The surface that this binder covers consists of a helix and a neighbouring stretch of strand, where nonpolar side chains lie among charged ones. It belongs to a putative Se/S carrier protein-like domain-containing protein from Bacillota, and the sequence shown may be a single domain.

Target sequence: MKEKQFGVITFKSTHYAIKGDLIFKEHNINYRTIPTPREITRSCGLAIKFDLEDTDLVRDIIEKNQLTVEGIFKLIKDDQGYKAEKLN

Starting minibinder, 66 residues: GEAELREFARQLERLRDLPPSAARRAVVDLFERAKGNPELVRALRLFFRLFEEYRDDDRFWEAIAQ

The two are predicted to dock like this:
Amino acid sequence: MKEKQFGVITFKSTHYAIKGDLIFKEHNINYRTIPTPREITRSCGLAIKFDLEDTDLVRDIIEKNQLTVEGIFKLIKDDQGYKAEKLN
Amino acid sequence: GEAELREFARQLERLRDLPPSAARRAVVDLFERAKGNPELVRALRLFFRLFEEYRDDDRFWEAIAQ
């Protein structure tokens, strides 16, 4: 998958990543569990990819379900590859 | 729960080294053992999709070892 930009949720462990996948499966958003991009300083090896336009909804889902996440990032492709920026 | 997920992760690692027919049989066995536990079935489906897409990616294998 070679998208121009997307969001990534990171977790402290694979257990939380699996829990995240189960939670997001029940919601009406475009998401996909992926290996954590190497551009992000490591948390665990699984992360959740989502569309940046859904960022506010994603935050609401995380909060409503009390999902433990380590960080939320934006990945942007440029001439040198992907670059990760932490979202506030 | 957690012990079952670790056992299934070890079984998924074995798929790497199996001929295709044995791999299919192992997959059927995994889903049969997870049957009746919806969370395990969902976890297995997730791991299987990841295996299909990322089997040559060390990040994936490191992740499932956790």

The binder's third helix makes most of the initial contact, running from target I18, D21 and L22 to target R32, T33 and P35. All structures and binding effects described here are computed, not measured. Residues belong to the binder unless marked as the target's, and each variant is built on the running best.

## Variant 1

L46I/F48K alters a leucine lying against target D21 and T33 and a phenylalanine with no lasting target contact. Versus the starting design, it is predicted to bind about equally well and is not kept. I46 retains both partners. R42 gains a salt bridge to target D21 and a hydrogen bond to target Y31, while L50 leaves target L46, changes that may offset each other.

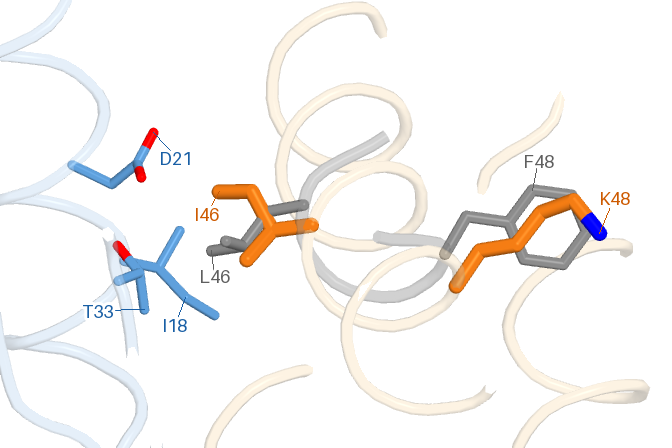
L46I/F48K near target I18, D21 and T33, with old side chains gray, new ones orange and target residues blue. Only one of the repeated predictions is pictured each time, with dashes for its possible hydrogen bonds; only those that persist from model to model count as bonds in the text.

## Variant 2

In L5I/V27F/L46I/F51A, only the old L46 touches the target, at D21 and T33. The substitutions boost predicted affinity, and this becomes the running best. I5 reaches target T14, H15 and I18, E39 hydrogen-bonds to target H15, and R42 pairs with target D21. Recruiting the first helix may explain the gain, although no substitution is isolated.

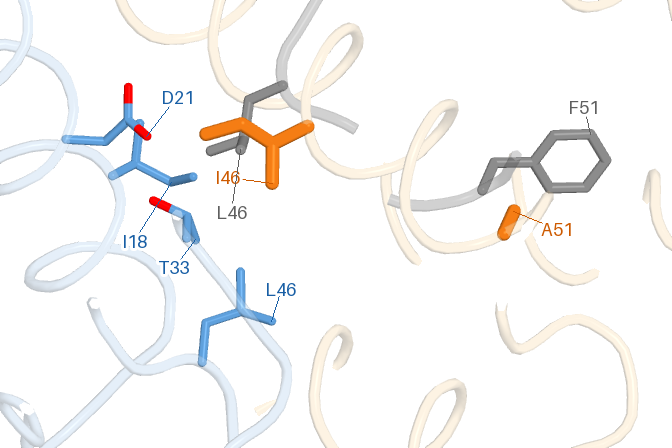
L46I and F51A with target I18, D21, T33 and L46.

## Variant 3

F31I/F47L/R49N/L50I replaces the noncontacting F31, along with F47 on target T14, R49 on target R32 and the T33 backbone, and L50 on target P35. The prediction is weakened binding relative to the running best. No reliable complex emerges, so the new contacts are unknown. Trading two aromatic rings for smaller groups may loosen packing.

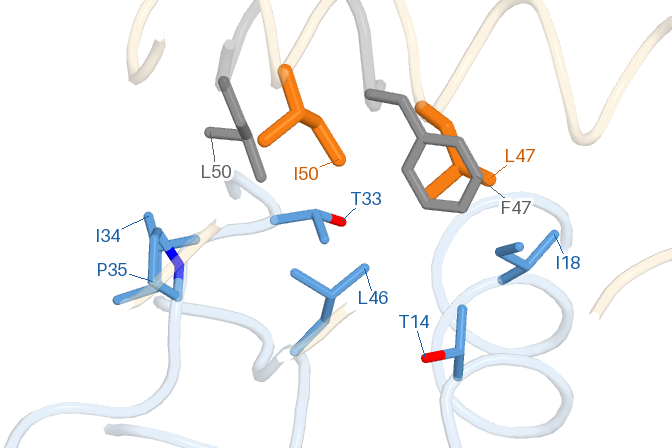
L50I and F47L with target T14, I34, P35 and their neighbours.

## Variant 4

E2D/E53L/A63P changes E2 beside target H15, E53 in a salt bridge with target R32, and A63, whose backbone hydrogen-bonds to target T14. Modelled with the target, this variant is seemingly a far weaker binder. Its placement is uncertain. Proline may distort the fourth helix, and leucine cannot pair with arginine, but these effects are not separated.

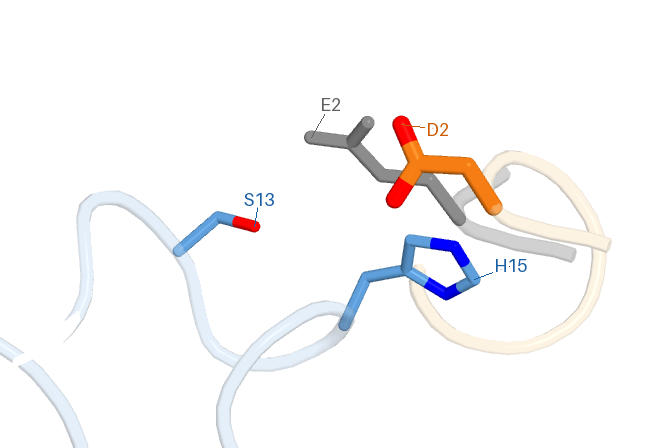
E2D laid onto the earlier design's pose, near target S13 and H15.

## Variant 5

I5L/F31L/I46R/E62R affects I5 on target T14, H15 and I18, I46 on target D21 and T33, and two noncontacting residues. Versus the running best, it is predicted to bind worse. No dependable binding geometry results. Although target D21 offers an opposite charge, arginine may be too long and polar for the space that isoleucine fills.

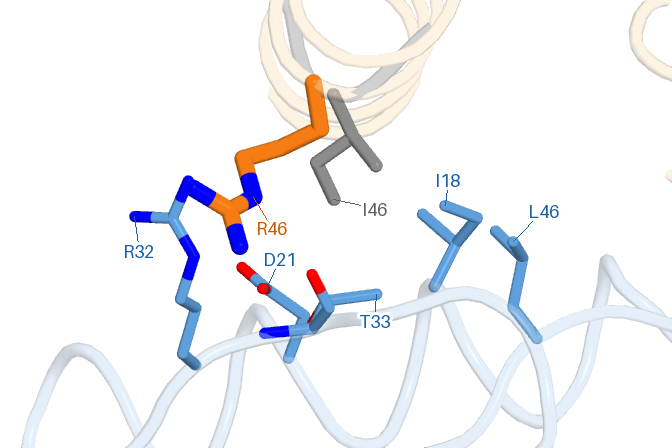
I46R superimposed on the earlier pose, among target I18, D21, R32 and T33.

## Variant 6

I46S/R49Y replaces the isoleucine on target D21 and T33 and the arginine that hydrogen-bonds to the target T33 backbone. The pair severely compromises computed affinity. The binder cannot be placed with confidence. Serine plausibly leaves too little nonpolar bulk at position 46, though the tyrosine may also contribute.

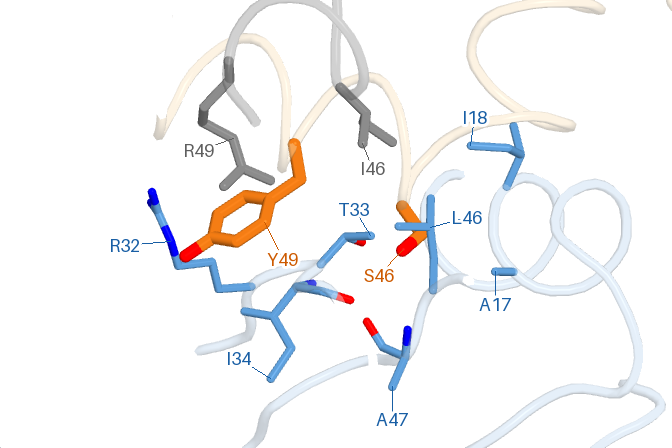
I46S/R49Y laid onto the earlier pose, with target I18, R32, T33 and I34.

## Variant 7

E2Q/E39S/A43W/Y54W alters two glutamates contacting target H15, A43 on target I18, and Y54 on target P35. Binding is predicted to be greatly weakened relative to the running best. The model settles on no clear arrangement. One likely difficulty is fitting tryptophan where a mere methyl group already reaches the target helix.

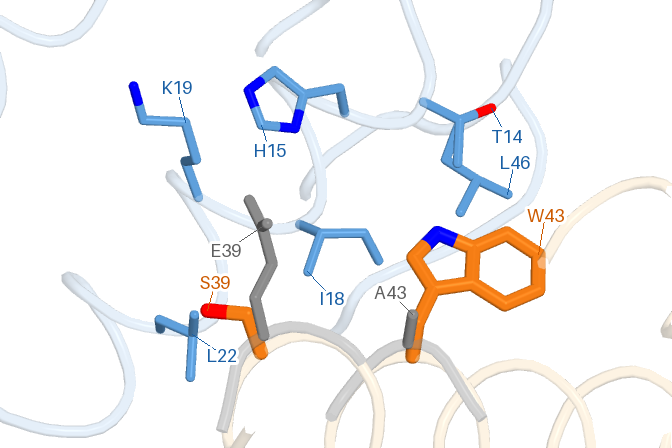
A43W and E39S placed on the earlier pose, facing target H15, I18, K19 and L22.

## Variant 8

I5L/F31L/F47I/D57I changes I5 on target T14, H15 and I18, F47 on target T14, and two residues without steady partners. In the model, this variant appears a much weaker binder. Its contacts cannot be assigned. As in variant 3, both F31 and F47 are lost, suggesting that at least one ring supports the fold or the interface.

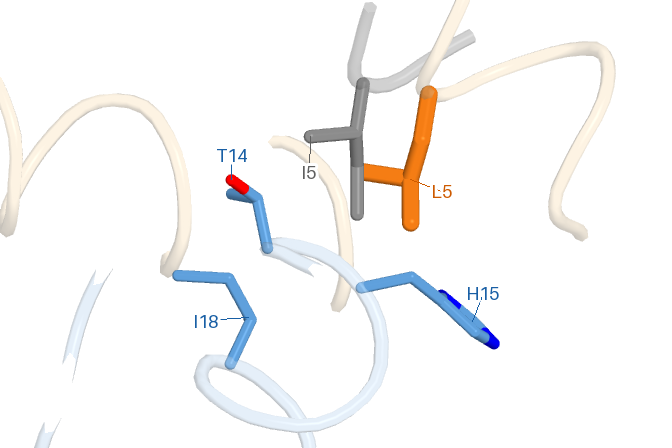
I5L laid onto the earlier pose, beside target T14, H15 and I18.

## Variant 9

R42F/F47I/R49M/F60Y replaces R42, which bonds to target D21 and Y31, together with F47 on target T14, R49 on target R32 and T33, and F60 grazing target P35. Versus the running best, it is expected to bind far worse. No trustworthy pose is found. Phenylalanine can make neither polar bond of R42, which is one possible cause among several.

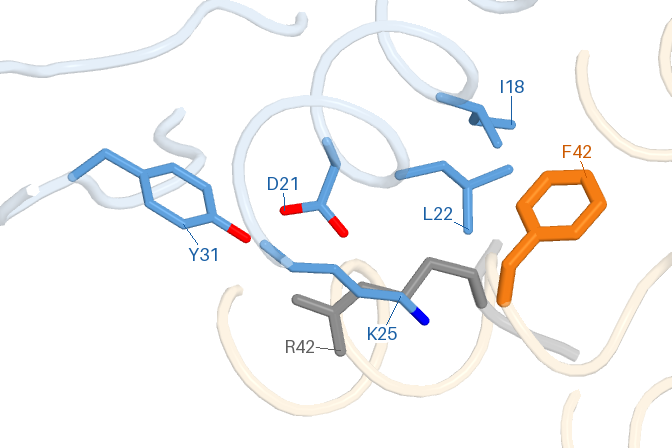
R42F with target I18, D21, L22, K25 and Y31.

## Variant 10

R45E/E52K reverses two charges on the third helix, neither in steady contact with the target. The exchange boosts predicted affinity and is carried forward. Neither new residue engages the target. Elsewhere, E2 hydrogen-bonds to target S13, the I64 backbone bonds to target T14, and E39 meets target K19, while I5 leaves target I18 and the E53 salt bridge to target R32 disappears. The effect seems indirect, and the contacts do not clearly explain it.

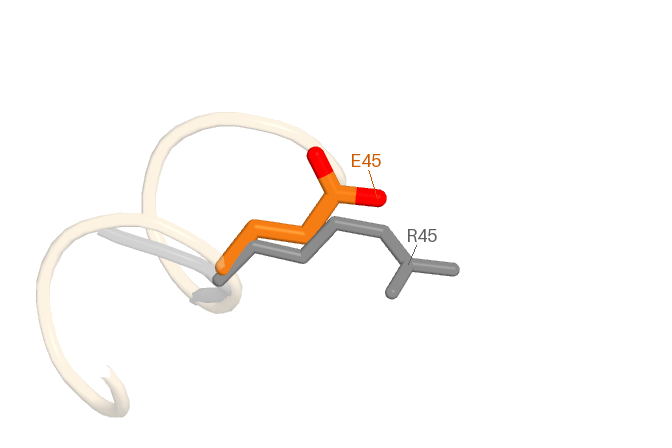
R45E, with no target residue close enough to be drawn.

## Variant 11

P38E/R42K/R59M changes P38, which grazes target L22, R42 with its bonds to target D21 and Y31, and R59 against target R38. The computed result is greatly weakened binding. E38 rests on target L22, and M59 has no lasting contact. K42 keeps the salt bridge but lacks the hydrogen bond to target Y31 and lies near the like charge of target K25. Positive charge alone may therefore be a poor replacement for arginine's branched hydrogen-bonding group.

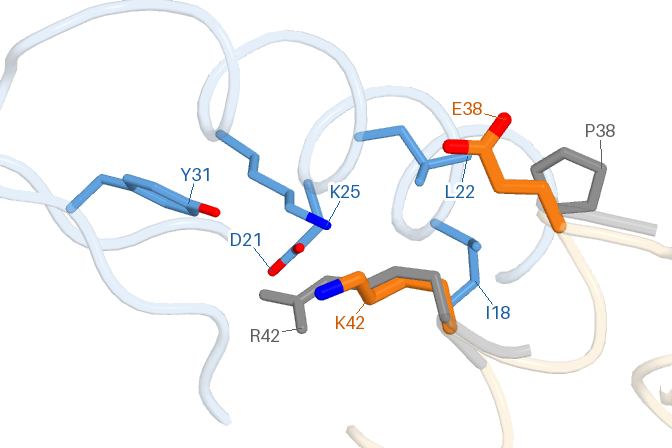
R42K and P38E near target D21, L22, K25 and Y31.

## Variant 12

R42M/R59V/F60L replaces the same two arginines, on target D21 and R38 respectively, and the phenylalanine brushing target P35. Modelled in complex, it seems a far weaker binder. Its position on the target is unresolved. Methionine offers length without charge or hydrogen-bond donors, again pointing to the polar tip of R42.

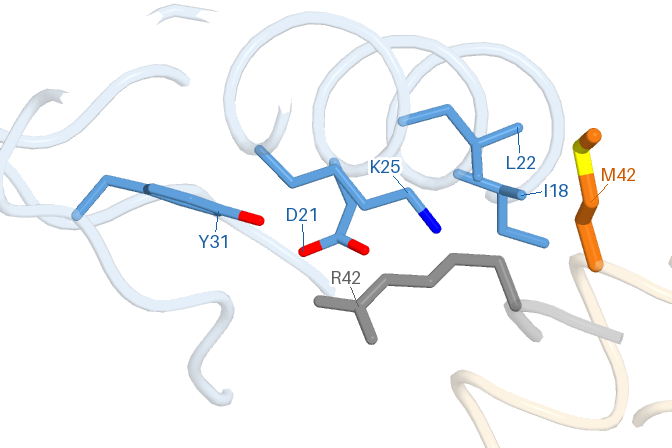
R42M with target I18, D21, L22, K25 and Y31.

## Variant 13

E2M/E39Y/R49E alters E2 on target S13 and H15, E39 on target H15 and K19, and R49 on target R32 and T33. Versus the running best, it is predicted to bind about as well and is not retained. M2 lies along target S13 to H15, and Y39 keeps a hydrogen bond to target H15 while covering target I18, K19 and L22. E49 makes no steady contact despite being opposite in charge to target R32, and R59 leaves target R38. Added packing may balance these losses.

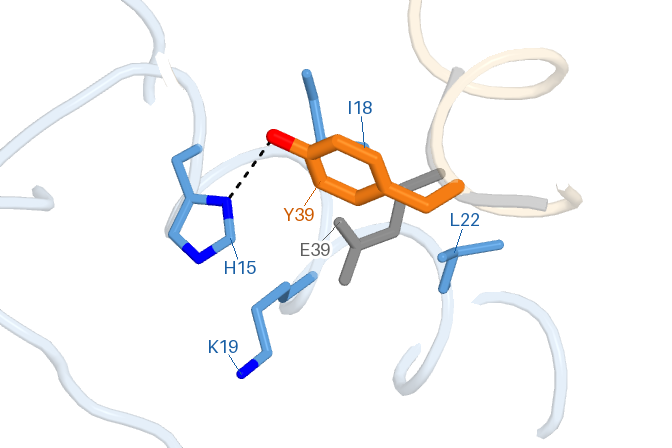
E39Y beside target H15, I18, K19 and L22.

## Variant 14

I5L/L18R/I46T/K52G changes I5 on target T14 and H15, I46 on target D21 and T33, and two noncontacting residues. The set sharply compromises predicted affinity. L5 touches only target H15, while T46 meets target I18 and T33 and hydrogen-bonds to target D21. That bond may not repay the burial of a hydroxyl group, and glycine may destabilize the third helix.

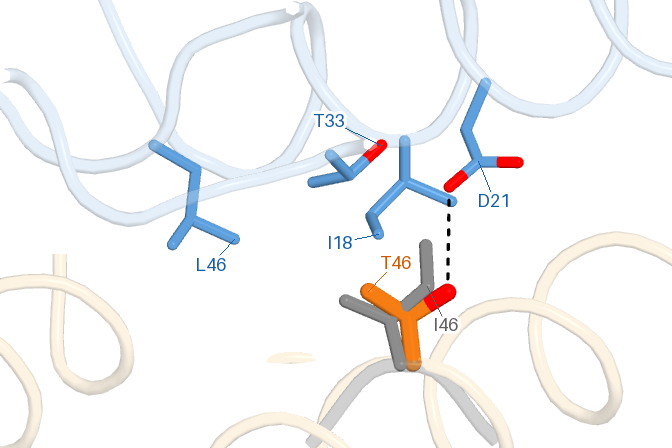
I46T among target I18, D21, T33 and L46.

## Variant 15

I5L/F48K/E62R replaces I5 on target T14 and H15 and two residues without steady target partners. Predicted binding is improved, making this the running best. The pose shifts: L5 contacts target H15 and I18, and E2 trades its bond to target S13 for one to target H15 and a salt bridge to target K19. E39 loses its bond to target H15, and K48 and R62 stay unengaged. Each substitution has appeared in a variant that brought no gain, so the benefit may depend on context.

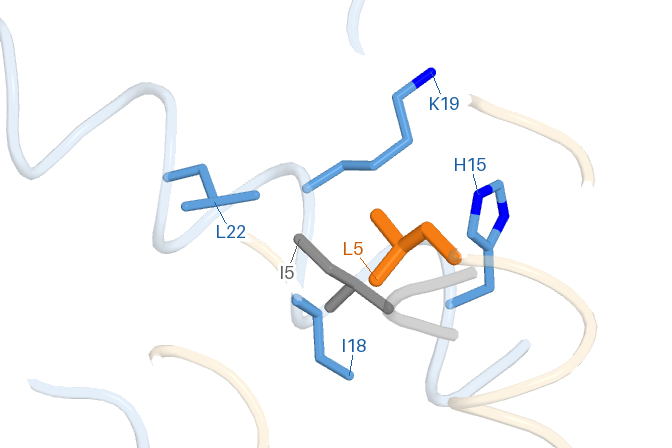
I5L with the old binder laid onto the new pose, near target H15, I18, K19 and L22.

## Variant 16

L5V/R6F/E39R/R42E changes L5 on target H15 and I18, R6 on target H15, E39 on target L22, and R42, bonded to target D21 and Y31. The modelled variant is seemingly a much weaker binder. No convincing complex is obtained. Repulsion between E42 and target D21 is a plausible contributor.

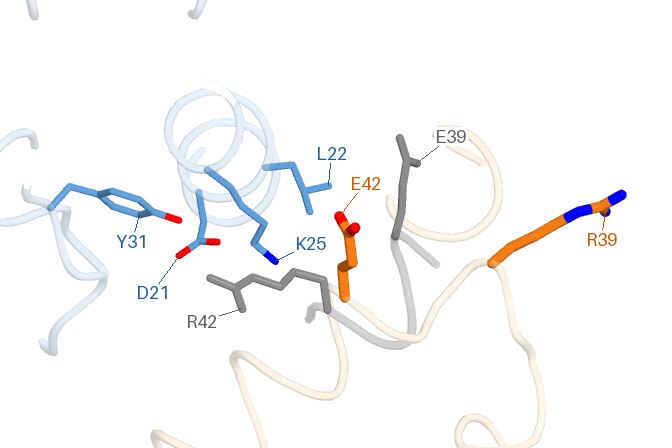
R42E and E39R with target D21, L22, K25 and Y31.

## The resulting design

Variant 15 is the overall best and is predicted to bind far better than the start, with a confidently modelled interface. It carries V27F/R45E/L46I/F48K/F51A/E52K/E62R, with position 5 back at leucine.

Final sequence: GEAELREFARQLERLRDLPPSAARRAFVDLFERAKGNPELVRALEIFKRLAKEYRDDDRFWRAIAQ

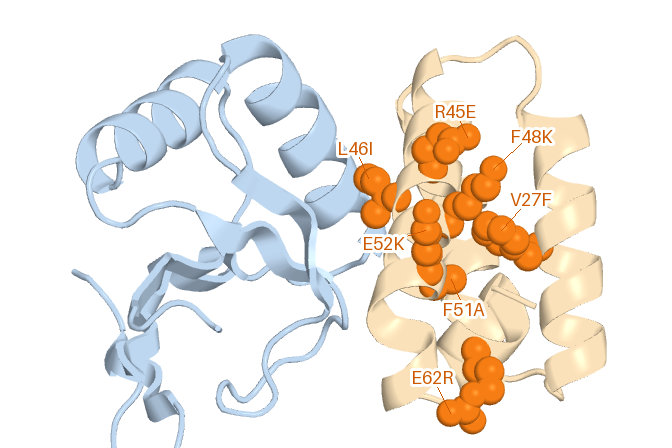
The final complex, with the target pale blue, the binder pale orange and side chains that differ from the start as orange spheres.

The predictions favor a third helix that spans the target's helix and strand. Arginine is preferred at 42, where it bonds to target D21 and Y31; every variant replacing it fares far worse, though always with other substitutions present. Beside it, the favored design has a small A43 on target I18, an aliphatic residue at 46 against target D21 and T33, and aromatic F47 on target T14 and L46. L50 and Y54 cover target P35, and E53 pairs with target R32, although that bridge seems dispensable. The first helix adds nonpolar packing at 5 and polar contacts from E2 and E13 around target T14, H15 and K19.

Positions 2, 39 and 49 tolerate at least one joint change, and noncontacting positions deserve attention, since they account for most of the retained substitutions. The predictions disfavor combinations that remove R42 or F47, put a polar residue at 46, add bulk at 43, or introduce proline or glycine into the helices.